Q: What chemical problem does this site on a BON domain-containing protein from the Telluria group pose?

A: Much of it is beta strand, with aromatic rings lying among acidic, basic and polar side chains. A helical binder has to cover the rings while accommodating the charges beside them.

Q: The target is: MKTLLSTSILAAMLALTGCAPTTVTSANDAYVADSVVTANVKSALALQPGLNPAEIYVETYQGNVQLGGFVSSQQEIDTALAAARSVAGVKLVTNDMRLK

The starting binder, our first template, is: SELRRMIRRLRRMIRELRRLIRELAASASSEEQRELLDYMIFVQRSLEQLLAEVERAEREGGASEAKLRGLEFRVEIQERRMAAIKEALQ

How do they meet?

A: The binder's second helix lies against the target's Glu59 and Tyr61, while its third reaches from Tyr57 across to Phe70 and Arg98. All structures and binding effects here are computed, not measured. Each design is compared with the template, the best one so far.

Q: What happens to binding with R74V?

A: It likely drops sharply. The binder's Arg74 rests against the target's Tyr57, and with valine no reliable complex emerges. A short, branched side chain may be unable to reach that ring.

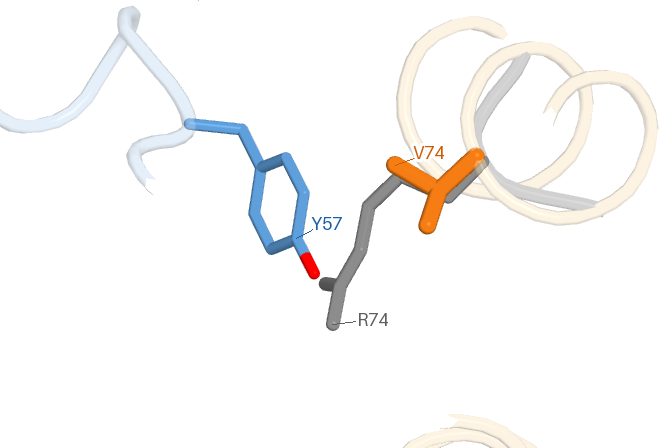
R74V on the template's pose near Tyr57, with the old side chain gray, the new one orange and target residues blue. These views use one predicted model apiece and draw its polar contacts as dashes; the text follows the consensus of the predictions, so the two can differ.

Q: Does Y39A+F42M make the binder stick better?

A: No, predicted binding is far worse. In the second helix, Tyr39 packs against the target's Tyr61 and makes a backbone hydrogen bond with it, while Phe42 covers Glu59 and Tyr61. Removing both rings leaves the placement uncertain, though neither substitution can be blamed individually.

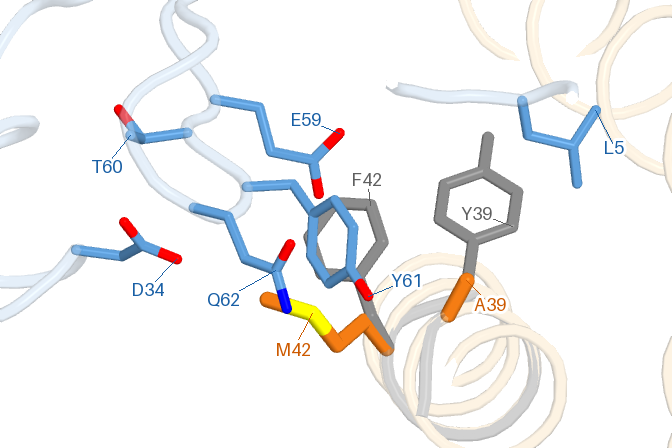
Y39A+F42M on the template's pose, near the target's Glu59, Thr60 and Tyr61.

Q: Would R81W compromise the binder's hold?

A: Yes, probably severely. Arg81, in the third helix, forms a salt bridge with the target's Glu59 and a hydrogen bond with Gln66. Tryptophan brings bulk without the charge, and no dependable arrangement is found.

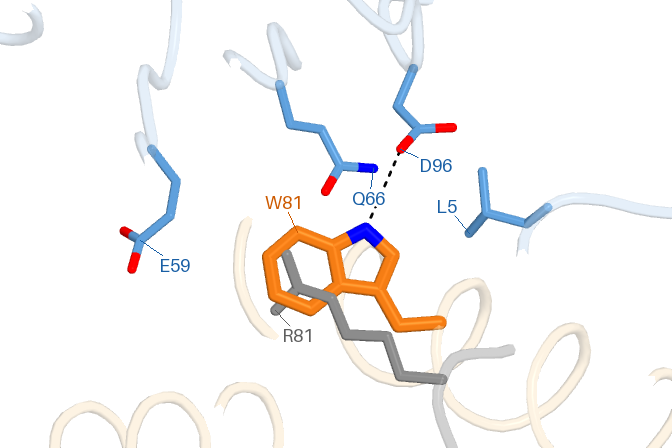
R81W with the target's Glu59, Gln66 and Asp96.

Q: How does binding respond to F42R?

A: It likely falls steeply, with no settled binding mode. Arginine might seem a natural partner for the target's Glu59, but the binder's Phe42 also covers Tyr61, and a broad, uncharged face may matter more here.

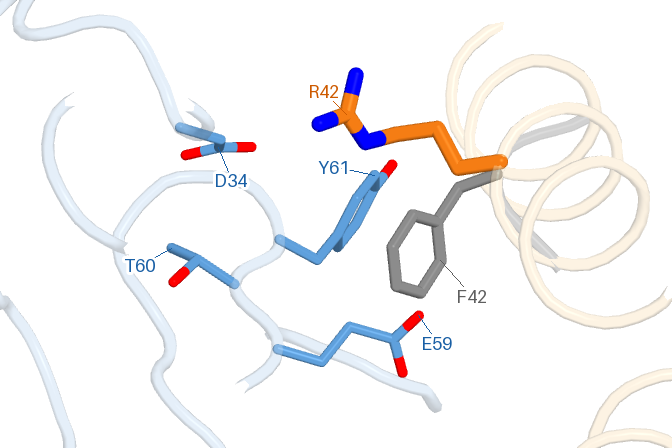
F42R on the template's pose, near the target's Glu59, Thr60 and Tyr61.

Q: Does F73E improve attachment?

A: No, it is predicted to weaken it greatly. Phe73, in the third helix, sits against the target's Phe70, Asp96 and Arg98, and glutamate yields no credible complex. Lost nonpolar contact and repulsion from Asp96 could outweigh any attraction to Arg98.

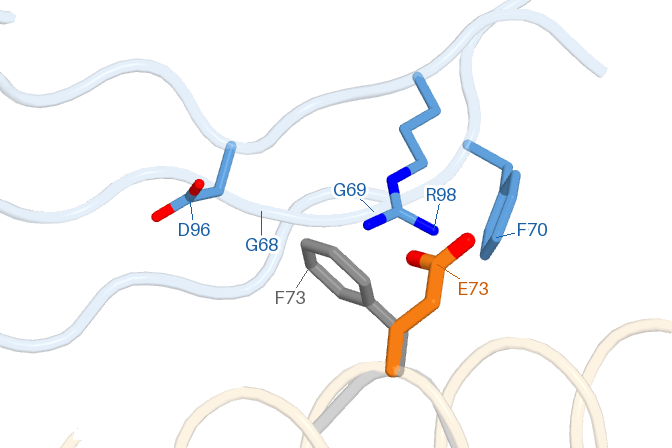
F73E on the template's pose, near the target's Phe70, Asp96 and Arg98.

Q: Would E32D+R74M loosen the grip?

A: Yes, probably by a lot, and the binder's position becomes uncertain. Its Glu32, in the second helix, has no consistent target contact, so suspicion falls on losing Arg74 against Tyr57. Methionine is long but neutral, hinting that length is insufficient, although the paired change prevents a firm conclusion.

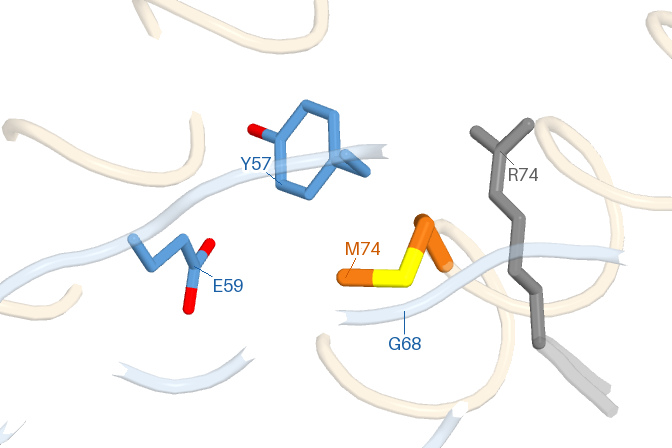
The R74M substitution with the target's Tyr57, Glu59 and Gly68.

Q: What does Y39G do to binding?

A: It likely lowers it drastically, leaving no trustworthy complex. Glycine removes the ring that lies against the target's Tyr61, and its flexibility may also destabilize the binder's helix.

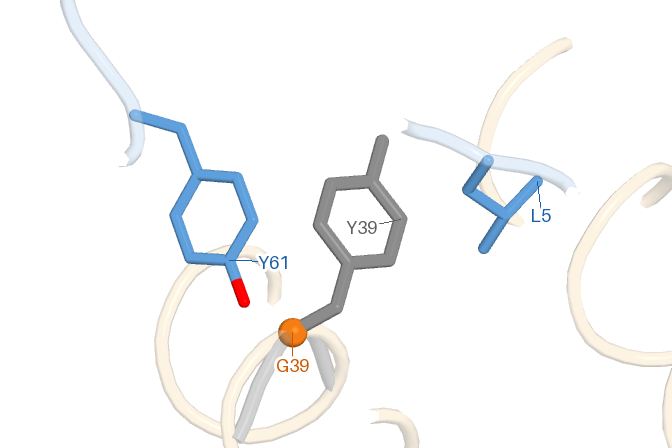
Y39G on the template's pose, near the target's Leu5 and Tyr61.

Q: Does R81Q make it bind more tightly?

A: No, much more weakly in the prediction, with no clear placement. Glutamine can form hydrogen bonds, but it is shorter than arginine and cannot make the salt bridge to the target's Glu59.

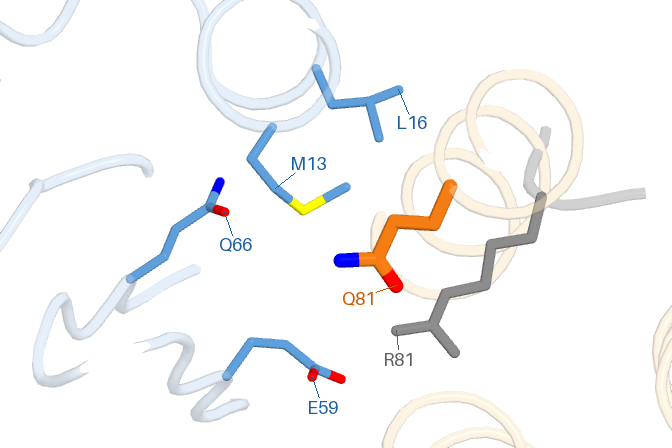
R81Q with the target's Met13, Leu16, Glu59 and Gln66.

Q: Would R81H undermine the hold?

A: Yes, likely badly, and again no reliable complex forms. Histidine is short and mostly neutral. With three replacements faring alike, the target's Glu59 and Gln66 appear to need arginine's combination of reach, charge and hydrogen bonding.

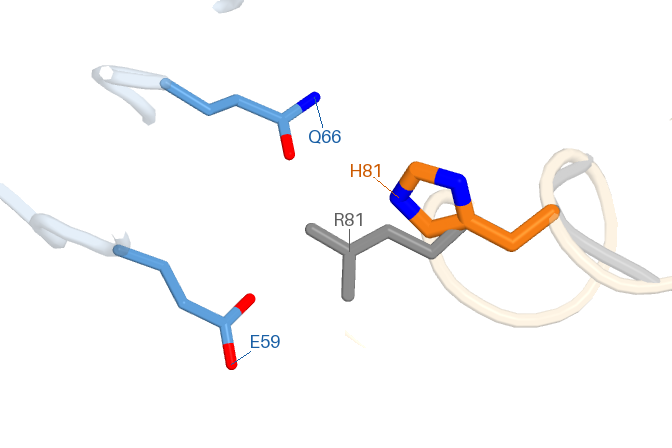
R81H on the template's pose, near the target's Glu59 and Gln66.

Q: Where does binding go with Y39F?

A: It likely stays put. The binder shifts, but phenylalanine keeps both the packing and the backbone hydrogen bond with the target's Tyr61. Set beside the glycine result, this suggests the ring matters and the hydroxyl is dispensable. The template keeps tyrosine.

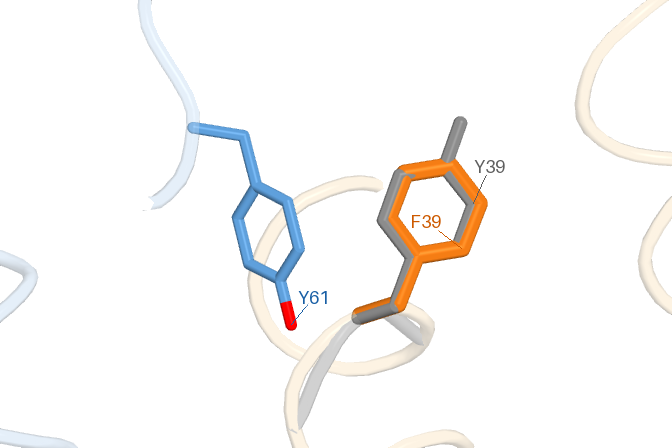
Y39F beside the target's Tyr61, with the template laid onto the new pose.

Q: Does I77L help the binder stick?

A: Yes, predicted binding improves greatly. Ile77, in the third helix, only grazes the target's Gln66, whereas leucine packs against it as the binder repositions. Leucine branches farther from the backbone, which may fit this surface better, and it generally favors helices. This design becomes the template.

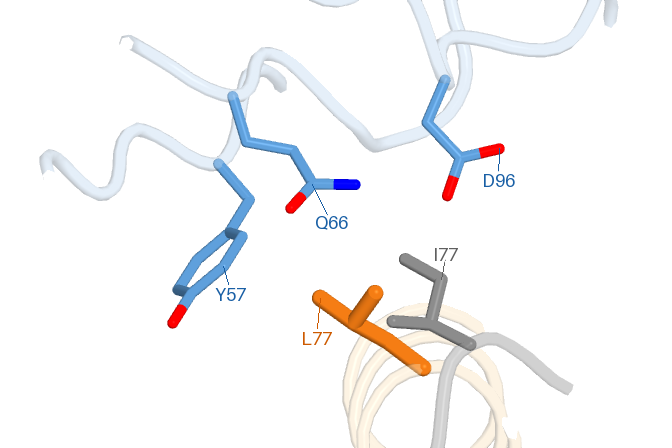
I77L with the target's Tyr57, Gln66 and Asp96.

Q: Would R74I weaken the new template's hold?

A: Yes, probably greatly, with no convincing placement. Isoleucine is the third nonpolar residue to fare poorly here. The target's Tyr57 may prefer arginine's flat, charged tip, which can lie against an aromatic ring.

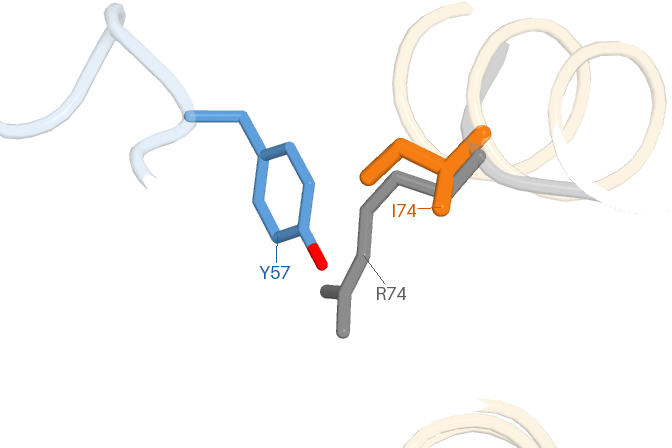
R74I on the template's pose, near the target's Tyr57.

Q: What happens to binding with R69K?

A: It likely goes down a long way. Arginine and lysine at this third-helix position both pack against the target's Phe70, so the contacts do not explain the drop. Arginine's flat end may simply suit the ring better.

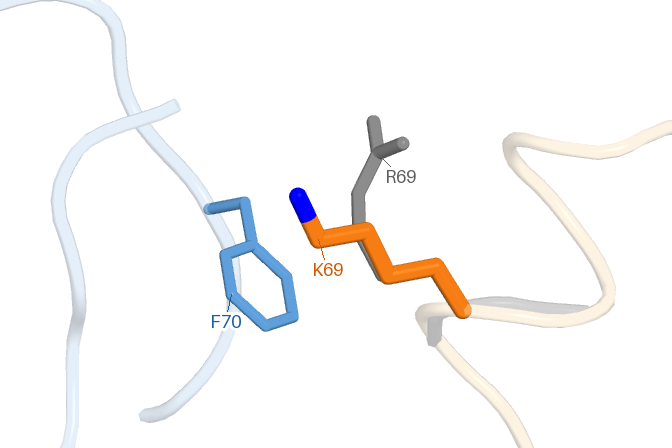
R69K beside the target's Phe70, with the template laid onto the new pose.

Q: Does F73L make it stick better?

A: Yes, it is predicted to. In the template, Phe73 touches the target's Gly68, Phe70, Asp96 and Arg98. Leucine, with the binder shifted, keeps Phe70 and Arg98 and trades the other two for Gly69. Unlike glutamate it remains nonpolar, and its smaller size may let the helix settle better. The substitution joins I77L in the template.

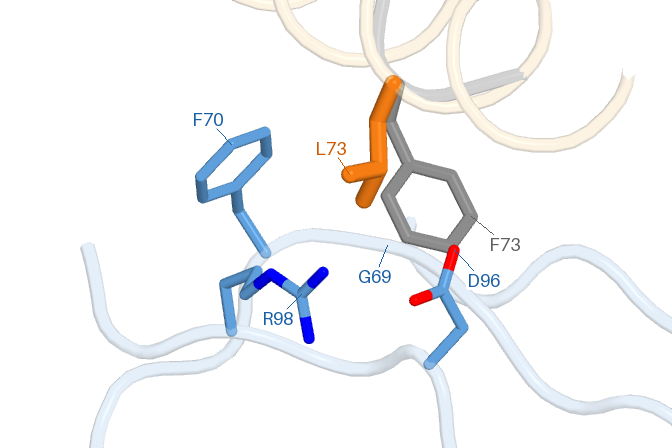
F73L near the target's Gly69, Phe70, Asp96 and Arg98, with the previous template laid onto the new pose.

Q: Would F42W compromise the hold?

A: Unlikely; it probably stays about the same. Tryptophan preserves the packing on the target's Glu59 and Tyr61. As the binder shifts, it also touches Thr60 and hydrogen-bonds to its backbone. The extra contacts bring no clear gain, so the template retains Phe42.

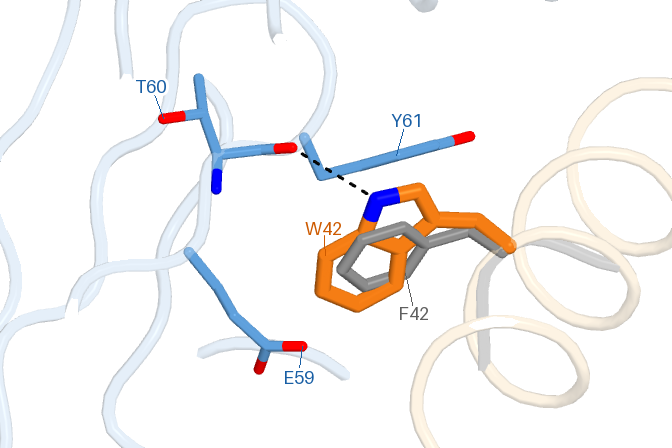
F42W near the target's Glu59, Thr60 and Tyr61, with the template laid onto the new pose.

Q: How does binding change with F42W+S46R?

A: It likely falls sharply. The binder moves, and Trp42 makes the same contacts as it does alone, which points to position 46 in the second helix. Serine there hydrogen-bonds to the target's Glu59, while arginine merely presses against it. At least alongside tryptophan, it may crowd an acid already paired with the binder's Arg81.

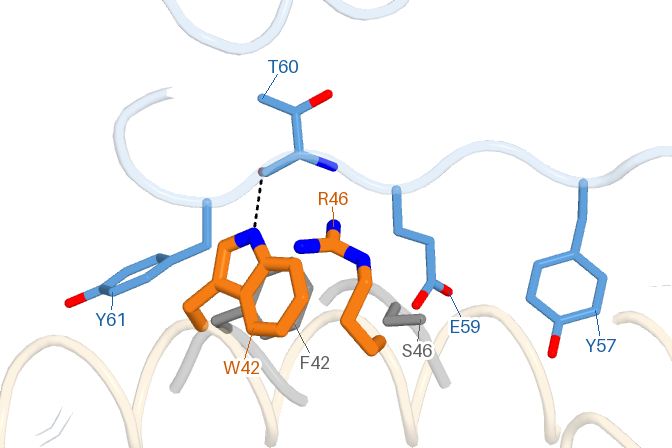
F42W+S46R with the target's Tyr57, Glu59, Thr60 and Tyr61.

Q: Does G70M+Q78K strengthen binding?

A: Yes, according to the prediction. Both positions lie in the third helix. Gly70 only brushes the target's Phe70, whereas methionine packs against Glu55 and Gly69. Gln78 has no lasting contact, whereas lysine hydrogen-bonds to Tyr57 and forms a salt bridge with Glu59.

The binder also shifts. Its Leu73 gains Gly68, its Glu76 pairs with Arg98, and its Leu77 moves from Gln66 to Asp96. Its Tyr39 loses a contact with Met13, and its Arg80 no longer sits near the like-charged Arg98. Added packing and better charge pairing may both help, but neither substitution can be credited alone. Both are carried forward.

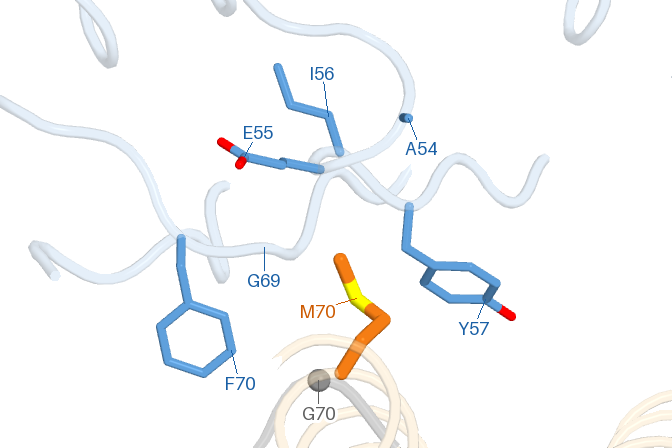
The G70M substitution with the target's Glu55, Tyr57, Gly69 and Phe70.

Q: Which design is best overall?

A: The one combining G70M+F73L+I77L+Q78K. It is predicted to bind far better than the starting binder, with a confidently modelled interface.

Its sequence is: SELRRMIRRLRRMIRELRRLIRELAASASSEEQRELLDYMIFVQRSLEQLLAEVERAEREGGASEAKLRMLELRVELKERRMAAIKEALQ

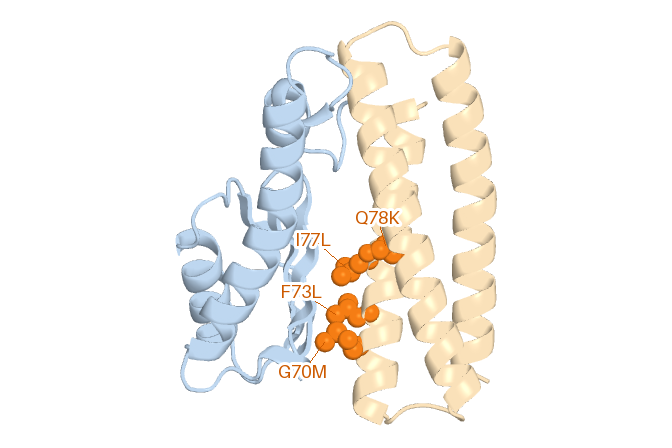
The final complex, with the target pale blue, the binder pale orange and side chains that differ from the start as orange spheres.

Q: What does this target want from a binder?

A: The predictions favor aromatic rings at binder positions 39 and 42 against the target's Tyr61, with some freedom in which ring. They favor arginine at 69 and 74, against Phe70 and Tyr57, and leucine at 73 and 77 over the strands.

The target's Glu59 is the polar hub, met by the binder's Ser46, Lys78 and Arg81, the last also reaching Gln66. Lys78 is supported only together with Met70, which adds packing near Glu55. In the final model, the binder's Glu76 and Arg80 also pair with the target's Arg98 and Asp96.

The predictions argue against stripping the ring from 39, putting arginine at 42 or glutamate at 73, and placing arginine at 46 beside Trp42. They also discourage replacing the arginines at 69, 74 and 81, even with lysine in the case of 69. Charge alone is a poor guide here, since each side chain also seems to need the shape and reach that suit its partner.